Side-chain substitutions in a minibinder against a Bacillota phosphoesterase

The target is a phosphoesterase from Bacillota.

Target sequence: MGATYGVVLVSDSHGDEKALQKLLSRIAEMERRPDAIFHMGDFVTDGRYLEEESGIPVVSVRGNCDLWAAEEPEDRLLNINGCRVFLTHGHRYRVKAGYLQLTLAAQEREARVCCFGHTHRADCFVDGGCLFLNPGSLLSPRQGNPGYLLLMVDREGNPSADFYEI

Starting binder sequence: MSEKRRKYFRLRNREDGSSYLVILYEEDGVEYLKVKPASSVPIKRKAAREAAEEVASVLGFEEVELVSSDDDDNGEHLYRVRRKGEASR

Modelled complex:
């Protein structure tokens, strides 16, 4: 039985150092230091930058623009306090055309949370017993302002997520 | 300097293809789920309850209590939700 786990979810930062620095500033202001940063791709190297600058572990998946980041997988399935969390950029599941393929992939993995990106559209929805989370683009979201999601998974494996602007 | 925003959840209605907006928010220390249509199709009380219960289950809420329900027009359905270990009546 673990402690409550806190994760900053970001995606589609596309190498913009100014946006990354704003995020780092917001993280430094947090009352509770996050246990990890999940970066859903485009670009994986932005996640490495965040890890170097913050000291917070970063977990990444490759986006469609990360063709040469061979050491990072395209998909991940994690277990956080018993909560199965599926990470993907989403391009392989055609998330710009709809969510059917993504929801089926999450169901196959018995995921309770699915974190994705690619659409540049922040979104938070439930389908088939799974919570789907997209932080949008840290640089150029299609709607609203750039931001991140804070995912909390409590000691019993129950997730919650909140959106914050940078 | 970041401001916390209300959590928003959207469910796809698998029976007719319409969608609902489920909004989790807190007011005076009490958490609520508000269910409202995200299309021109009104959401019926039974479907609203099911949507609220699905979201509550995924998020780990233990109780879902009806506060108000309006089936007409752009009517909203409001539920109070509680986590394990919170006071109940």
């Amino acid at each position: 039985m673990g402690a409550t786990y806190g994760v900053v979810l970001v995606s589609d930062s596309h190498g913009d150092e100014k946006a990354l620095q704003k995020l780092l500033s917001r993280i430094a202001e947090m009352e509770r230091r996050p246990d990890a940063i999940f970066h859903m791709g485009d670009f994986v190297t932005d996640g490495r930058y965040l890890e170097e600058e913050s000291g917070i572990p970063v977990v990444s998946v490759r986006g469609n623009c990360d063709l040469w980041a061979a050491e990072e997988p395209e998909d991940r399935l994690l277990n956080i306090n018993g909560c199965r969390v599926f990470l993907t950029h989403g391009h392989r599941y055609r998330v710009k055309a709809g969510y059917l393929q993504l929801t089926l992939a999450a169901q196959e993995r018995e995921a309770r949370v699915c974190c994705f990106g690619h659409t540049h559209r922040a979104d938070c929805f439930v389908d088939g017993g799974c919570l789907f989370l997209n932080p949008g683009s840290l640089l150029s979201p299609r709607q609203g302002n750039p931001g991140y999601l804070l995912l909390m998974v409590d000691r019993e494996g129950n997730p919650s997520a909140d959106f914050y602007e940078i | 300097m970041s401001e916390k925003r209300r959590k928003y959840f959207r469910l796809r209605n698998r029976e007719d293809g319409s969608s609902y907006l489920v909004i989790l928010y807190e007011e005076d220390g009490v958490e609520y789920l508000k269910v409202k249509p995200a299309s021109s199709v009104p959401i019926k009380r039974k479907a609203a309850r099911e949507a609220a219960e699905e979201v509550a289950s995924v998020l780990g809420f233990e109780e879902v209590e009806l506060v108000s329900s309006d089936d007409d027009d752009n009517g909203e359905h409001l539920y109070r939700v509680r986590r394990k270990g919170e006071a109940s009546r």

All structures and binding effects here are computed rather than measured, and they could be mistaken.

Trial 1 makes F9Y in the binder's first strand. Think of it as a predicted upgrade to binding over the starting design. F9 rests against the target's C124 and L131. Tyrosine keeps that packing and also reaches the target's V126, while binder V58 loses its own contact there. Keeping the ring and adding a hydroxyl seems to suit this largely nonpolar patch. The variant becomes the current lead.

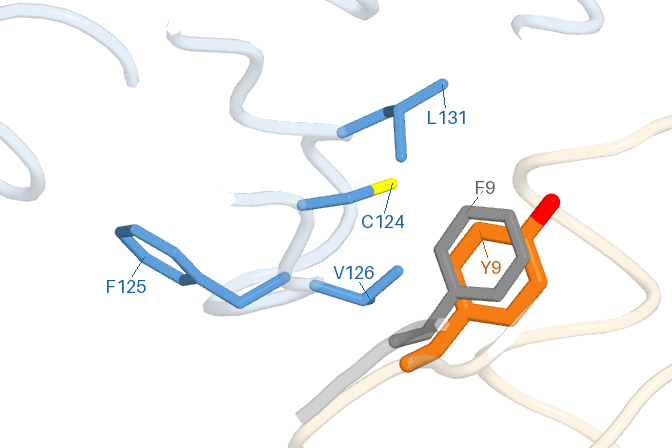
F9Y beside target C124, F125, V126 and L131, with the old side chain in gray, the new one in orange and target residues in blue. These views use one predicted model apiece and draw its polar contacts as dashes; a bond that most other predictions lack is treated as absent in the text.

Trial 2 makes K7S in the same strand. What this substitution does, basically, is boost predicted binding. K7 lies against the target's D162 and forms a salt bridge with it. Serine makes a hydrogen bond to that aspartate instead, and binder V58 regains the target's V126. A short polar group may serve better because it has less flexibility to give up than lysine. K7S is carried forward.

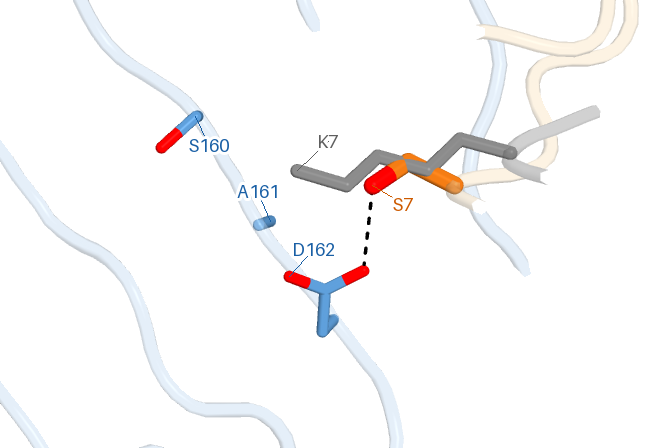
K7S with target S160, A161 and D162.

Trial 3 makes L11T, further along the strand. Its modelled effect on target engagement is an improvement over the current lead. Leucine packs against the target's V126, whereas threonine only grazes it, and binder E54 now sits near the like-charged target D127. These contacts do not explain the gain, though a smaller, polar residue may simply fit this spot better. L11T is kept.

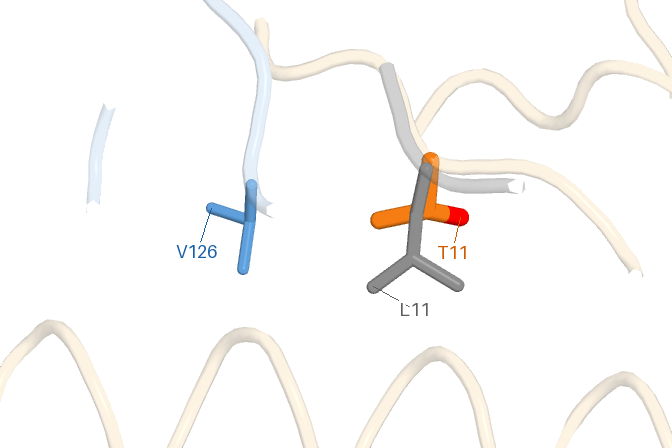
L11T with target V126.

Trial 4 pairs R5I, in a binder loop, with L59K, in its first helix. Under this variant, interaction with the target is predicted to be strongly disfavoured. In the current lead, R5 hydrogen bonds to the target's Y164, and L59 brushes the target's R112, N158 and P159. The variant has no reliable placement on the target, so its contacts cannot be read. Losing the hydrogen bond or bringing a positive charge near R112 could each matter. Neither substitution is kept.

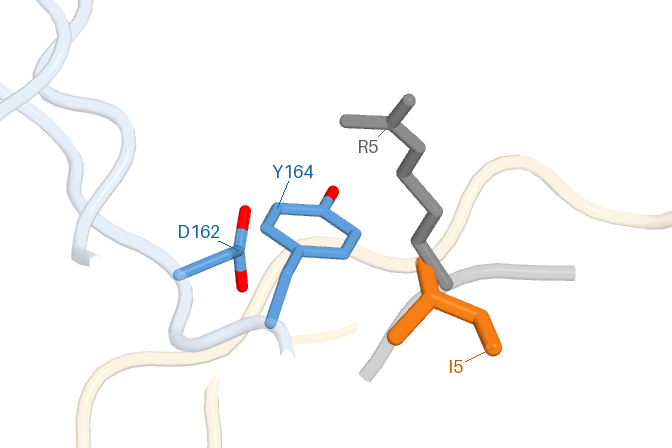
R5I with target D162 and Y164, the variant laid onto the earlier design's pose.

Trial 5 makes Y9N. The computed verdict is a badly impaired binder. In the current lead, Y9 packs against the target's C124 and L131 and hydrogen bonds to the backbone of A161. Asparagine only skims target residues C124 to V126. Binder S7 also loses its bond to target D162, and binder R10 its salt bridge to target D123. New contacts, from binder R6 to target D162 and binder Y8 to target C124, do not compensate. A small amide probably cannot cover the patch that the ring does, and Y9 stays.

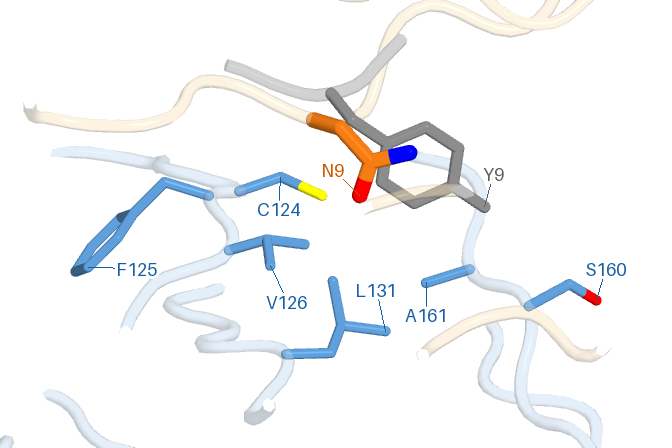
Y9N with target C124, F125, V126, L131, S160 and A161.

Trial 6 combines R10L in the first strand with L59F in the first helix. Taken together, they are expected to make binding much weaker than the current lead's. Binder R10 forms a salt bridge with the target's D123, lies against F125, and pairs backbone to backbone with C124 and V126, as neighbouring strands do in a sheet. Binder L59 makes only glancing contact. Leucine removes the charge at position 10 and phenylalanine adds bulk at 59, but no dependable pose emerges to show which matters. Both are dropped.

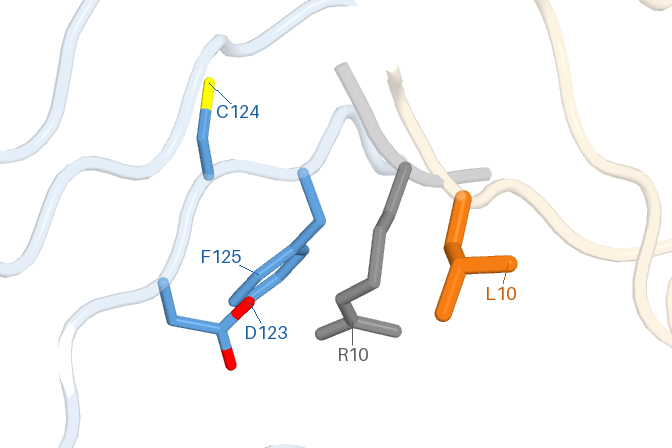
R10L with target D123, C124 and F125.

Trial 7 joins R5N with Y9N. Think of the pair as a large predicted downgrade to binding. The binder shifts on the target. N5 has no lasting contact where R5 reached the target's Y164, and N9 trades the ring's packing and the bond to target A161 for a backbone hydrogen bond with target C124. Binder S7 again lets go of target D162. Since Y9N is already very damaging alone, this says little about R5N. The current lead is unchanged.

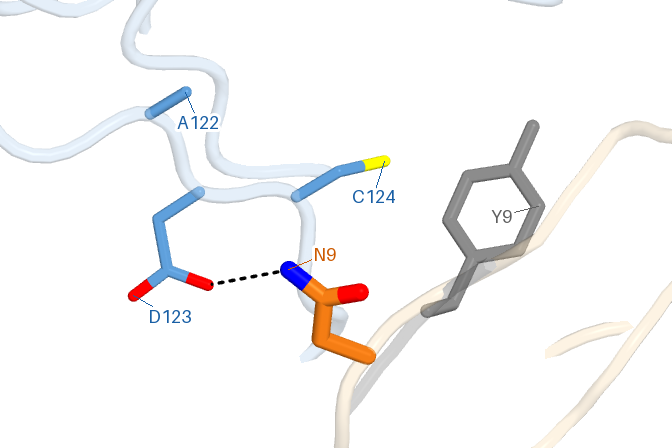
Y9N with target A122, D123 and C124, the old binder laid onto the new pose.

Trial 8 makes A87P, in a loop near the binder's C-terminus. What it does, basically, is leave predicted binding about as it was. Neither alanine nor proline keeps any contact with the target. Proline restricts the backbone, but that appears to matter little so near the end of the chain. The current lead retains A87.

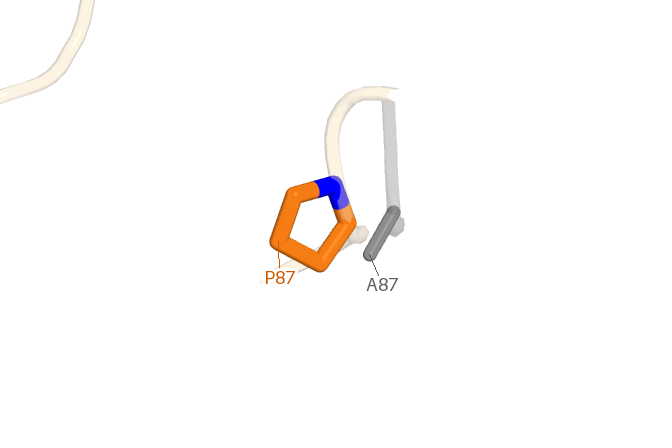
A87P, with no target residue close enough to be drawn.

Trial 9 makes I23T in the binder's second strand. The modelled effect on target engagement is a reduction. Neither residue is in steady contact with the target, so the contacts offer no explanation. One possibility is that isoleucine supports the binder's own fold in a way the smaller, more polar threonine cannot. I23 stays.

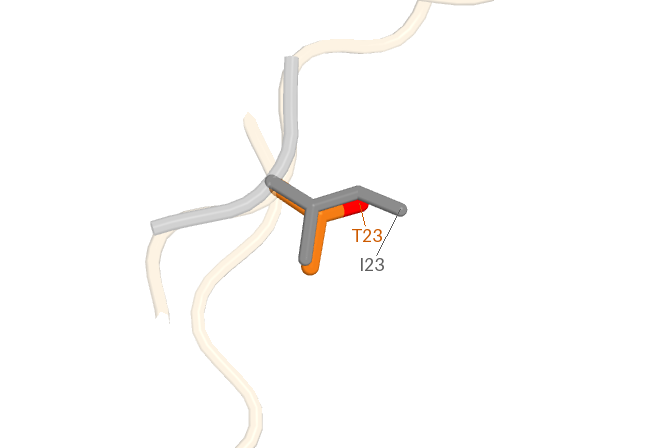
I23T, with no target residue close enough to be drawn.

Trial 10 makes T11I. Under this variant, interaction with the target is predicted to be disfavoured. Isoleucine, like threonine, only grazes the target's V126, so its extra hydrocarbon buys no real packing. Both residues branch at the beta carbon, which suits a strand, so branching alone cannot account for the difference. With leucine and isoleucine both behind threonine, the likely preference is for its small size or its hydroxyl. T11 stays.

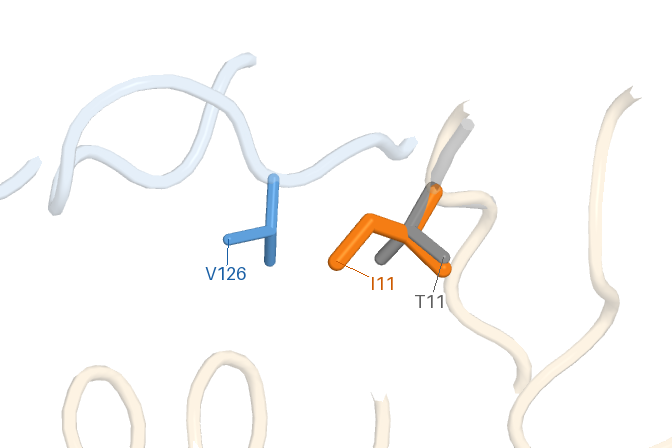
T11I with target V126.

Trial 11 pairs R5Q with V58E, in the first helix. The computed verdict is a severely impaired binder, with no trustworthy pose. In the current lead, V58 nestles against the target's V126, G129 and L131 while its backbone hydrogen bonds to R112. A carboxylate would plausibly be costly in such nonpolar surroundings. However, the arginine that bonds to target Y164 is replaced too, so the blame cannot be divided. Neither substitution is kept.

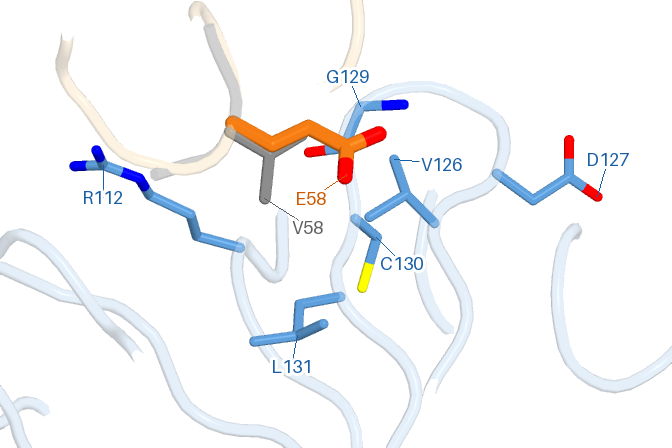
V58E with target R112, V126, D127, G129, C130 and L131, the variant laid onto the earlier design's pose.

Trial 12 makes V67L and D70N, both in the binder's fourth strand. Taken together, they may well give tighter binding than the current lead, according to the prediction. Neither position holds a contact with the target before or after, but binder R12 gains a salt bridge to the target's D127. The larger nonpolar side chain or the loss of a negative charge might adjust how the binder presents its first strand, though neither is tested alone. Both enter the current lead.

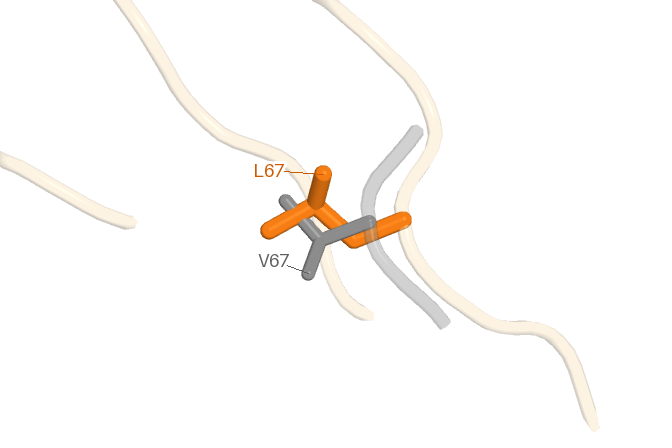
V67L, with no target residue close enough to be drawn.

Trial 13 makes Y9N in this updated background. Think of it as a steep downgrade to predicted binding. Asparagine gives up tyrosine's packing and its bond to target A161, leaving faint contact with target C124 and V126, and the pose shifts. Binder R10 loses its packing on target F125 and its backbone pairing with V126. A hydrogen bond that binder T11 makes to the V126 backbone in the current lead also goes. The ring appears to hold the neighbouring stretch of strand in place, and Y9 stays.

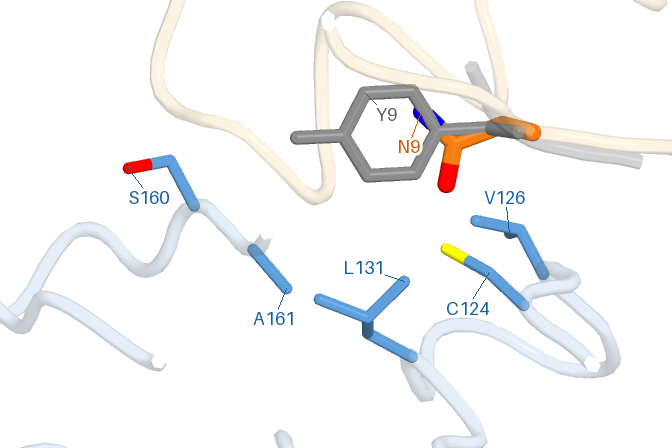
Y9N with target C124, V126, L131, S160 and A161.

Trial 14 makes R10L by itself. What it does, basically, is sharply reduce predicted binding. Leucine preserves the backbone pairing with the target's C124 and V126 and the packing against F125, but it cannot form the salt bridge to D123. Binder T11 and R12 also lose their links to target V126 and D127. This suggests that backbone pairing is not enough without the charged side chain, and that R10L could by itself account for the loss in trial 6. R10 stays.

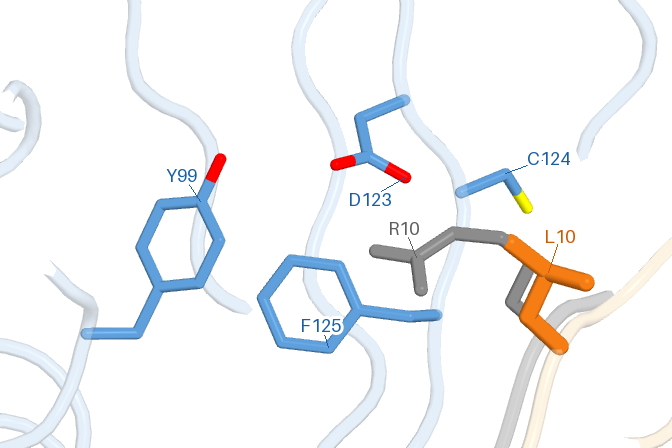
R10L with target Y99, D123, C124 and F125.

Trial 15 combines E54I and V58Y, one helical turn apart. The modelled effect on target engagement is a large reduction, and the binder finds no convincing pose. In the current lead, E54 lies against the target's V126 and hydrogen bonds to the backbone of G128, despite the nearby negative charge of D127. Isoleucine has no polar side chain to offer that loop, and tyrosine may be too large for the space V58 occupies. Either could be responsible, and both are dropped.

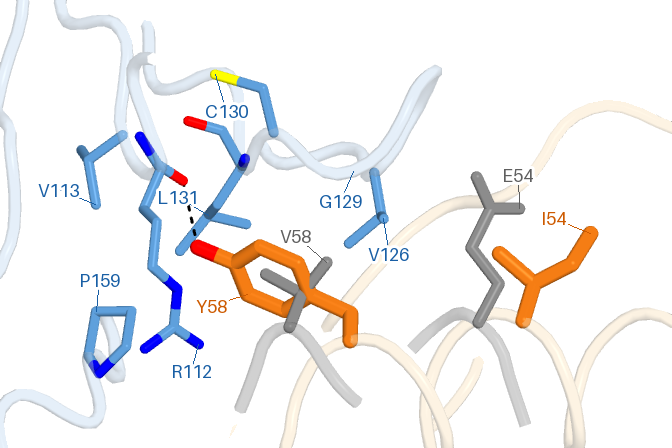
V58Y and E54I with target R112, V113, V126, G129, C130, L131 and P159.

Trial 16 makes V58L. Under this variant, interaction with the target is expected to be heavily disfavoured. Leucine retains the backbone bond to the target's R112 and the packing on V126 and L131, but leaves G129 and presses against R112 and C130. Binder Y9 picks up target V126, while binder E54 moves away from target D127 and loses its bond to G128. One extra carbon may be enough to nudge the helix off this loop, a reading that also fits the glutamate and tyrosine variants. V58 stays.

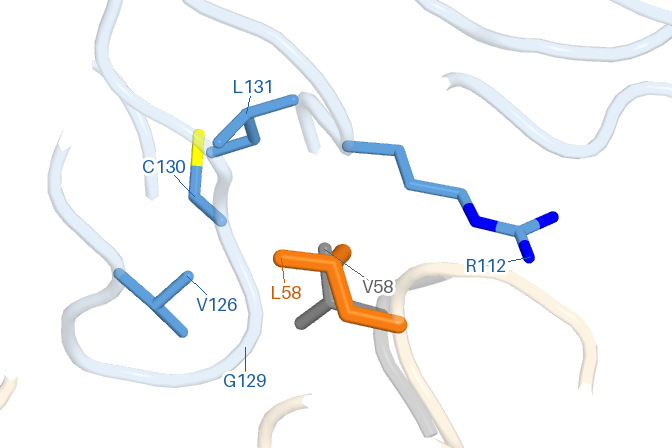
V58L with target R112, V126, G129, C130 and L131.

Trial 17 pairs R10K with V55L, in the first helix. The computed verdict is an impaired binder. Lysine reproduces arginine's contacts, including the salt bridge to target D123, and L55 packs against target V126 as valine does. Binder R14 gains a salt bridge to target D127, but binder T11 loses its bond to the V126 backbone. The loss is milder than with R10L, consistent with the charge mattering, although it cannot be assigned to either substitution. Neither is kept.

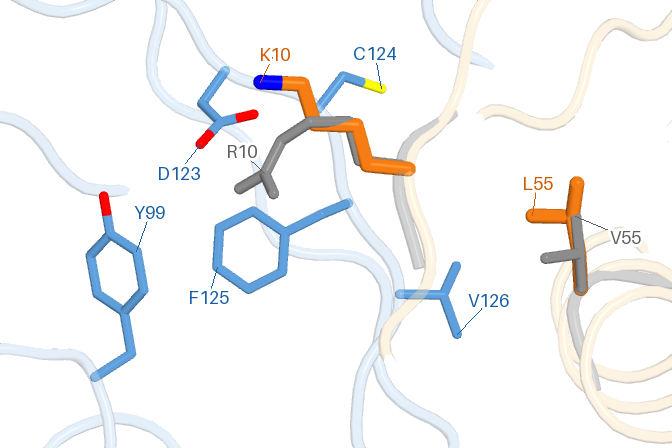
R10K and V55L with target Y99, D123, C124, F125 and V126.

Trial 18 makes E54Q and L59M in the first helix. Taken together, they are predicted to bind the target less tightly than the current lead. Glutamine removes the like-charge pairing with target D127, but it also loses the bond to G128 and keeps only light contact with V126. Methionine reaches target L131, where leucine merely brushed R112, N158 and P159. Again binder R14 bridges to target D127 and binder T11 loses its hydrogen bond. The lost bonds may outweigh the gains, and neither substitution is carried forward.

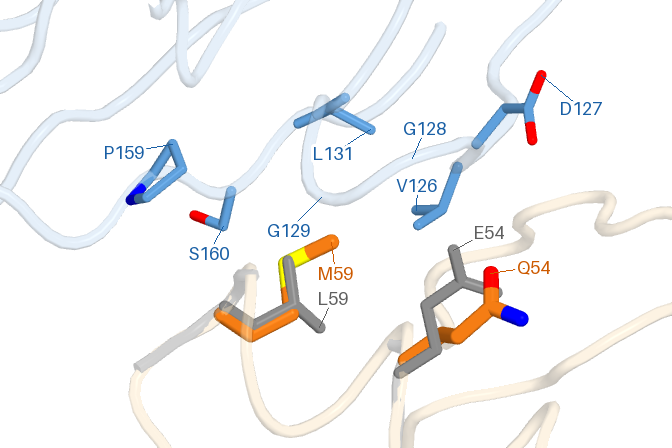
E54Q and L59M with target V126, D127, G128, G129, L131, P159 and S160.

The best design overall is the one from trial 12, carrying K7S, F9Y, L11T, V67L and D70N. It is predicted to bind far better than the starting design, and its interface is modelled with confidence.

Final binder sequence: MSEKRRSYYRTRNREDGSSYLVILYEEDGVEYLKVKPASSVPIKRKAAREAAEEVASVLGFEEVELLSSNDDDNGEHLYRVRRKGEASR

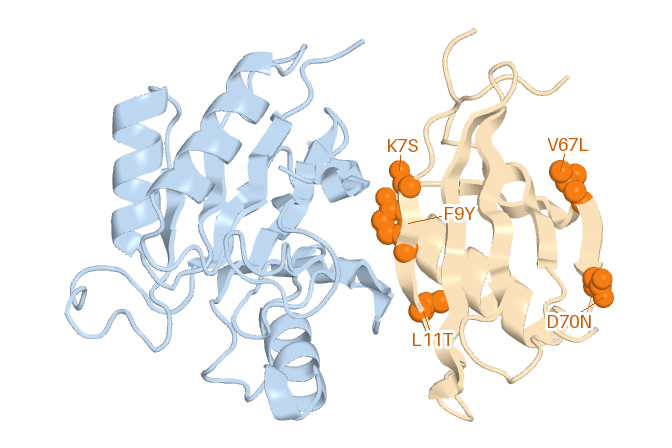
The whole final complex, with the target in pale blue, the binder in pale orange and the side chains that differ from the start as orange spheres.

The predictions favor a binder that pairs its first strand with the target's strand at C124 to V126. Along that binder strand, they favor serine over lysine at position 7, facing target D162, and tyrosine at 9, covering target C124 and L131 and reaching the A161 backbone. Position 10 does best with arginine for target D123, and position 11 with a small, polar threonine beside target V126. Binder R12 adds a salt bridge to target D127.

On the binder's helix, they favor keeping E54 by the target's G128 and compact valines at 55 and 58 against target V126. Position 58 has the direct evidence here, since 54 and 55 change only in pairs. Away from the interface, they favor keeping I23 and adopting L67 and N70 together. The changes to avoid most, on these predictions, are replacing the ring at 9 with a small polar group, removing the positive charge at 10 and enlarging the side chain at 58.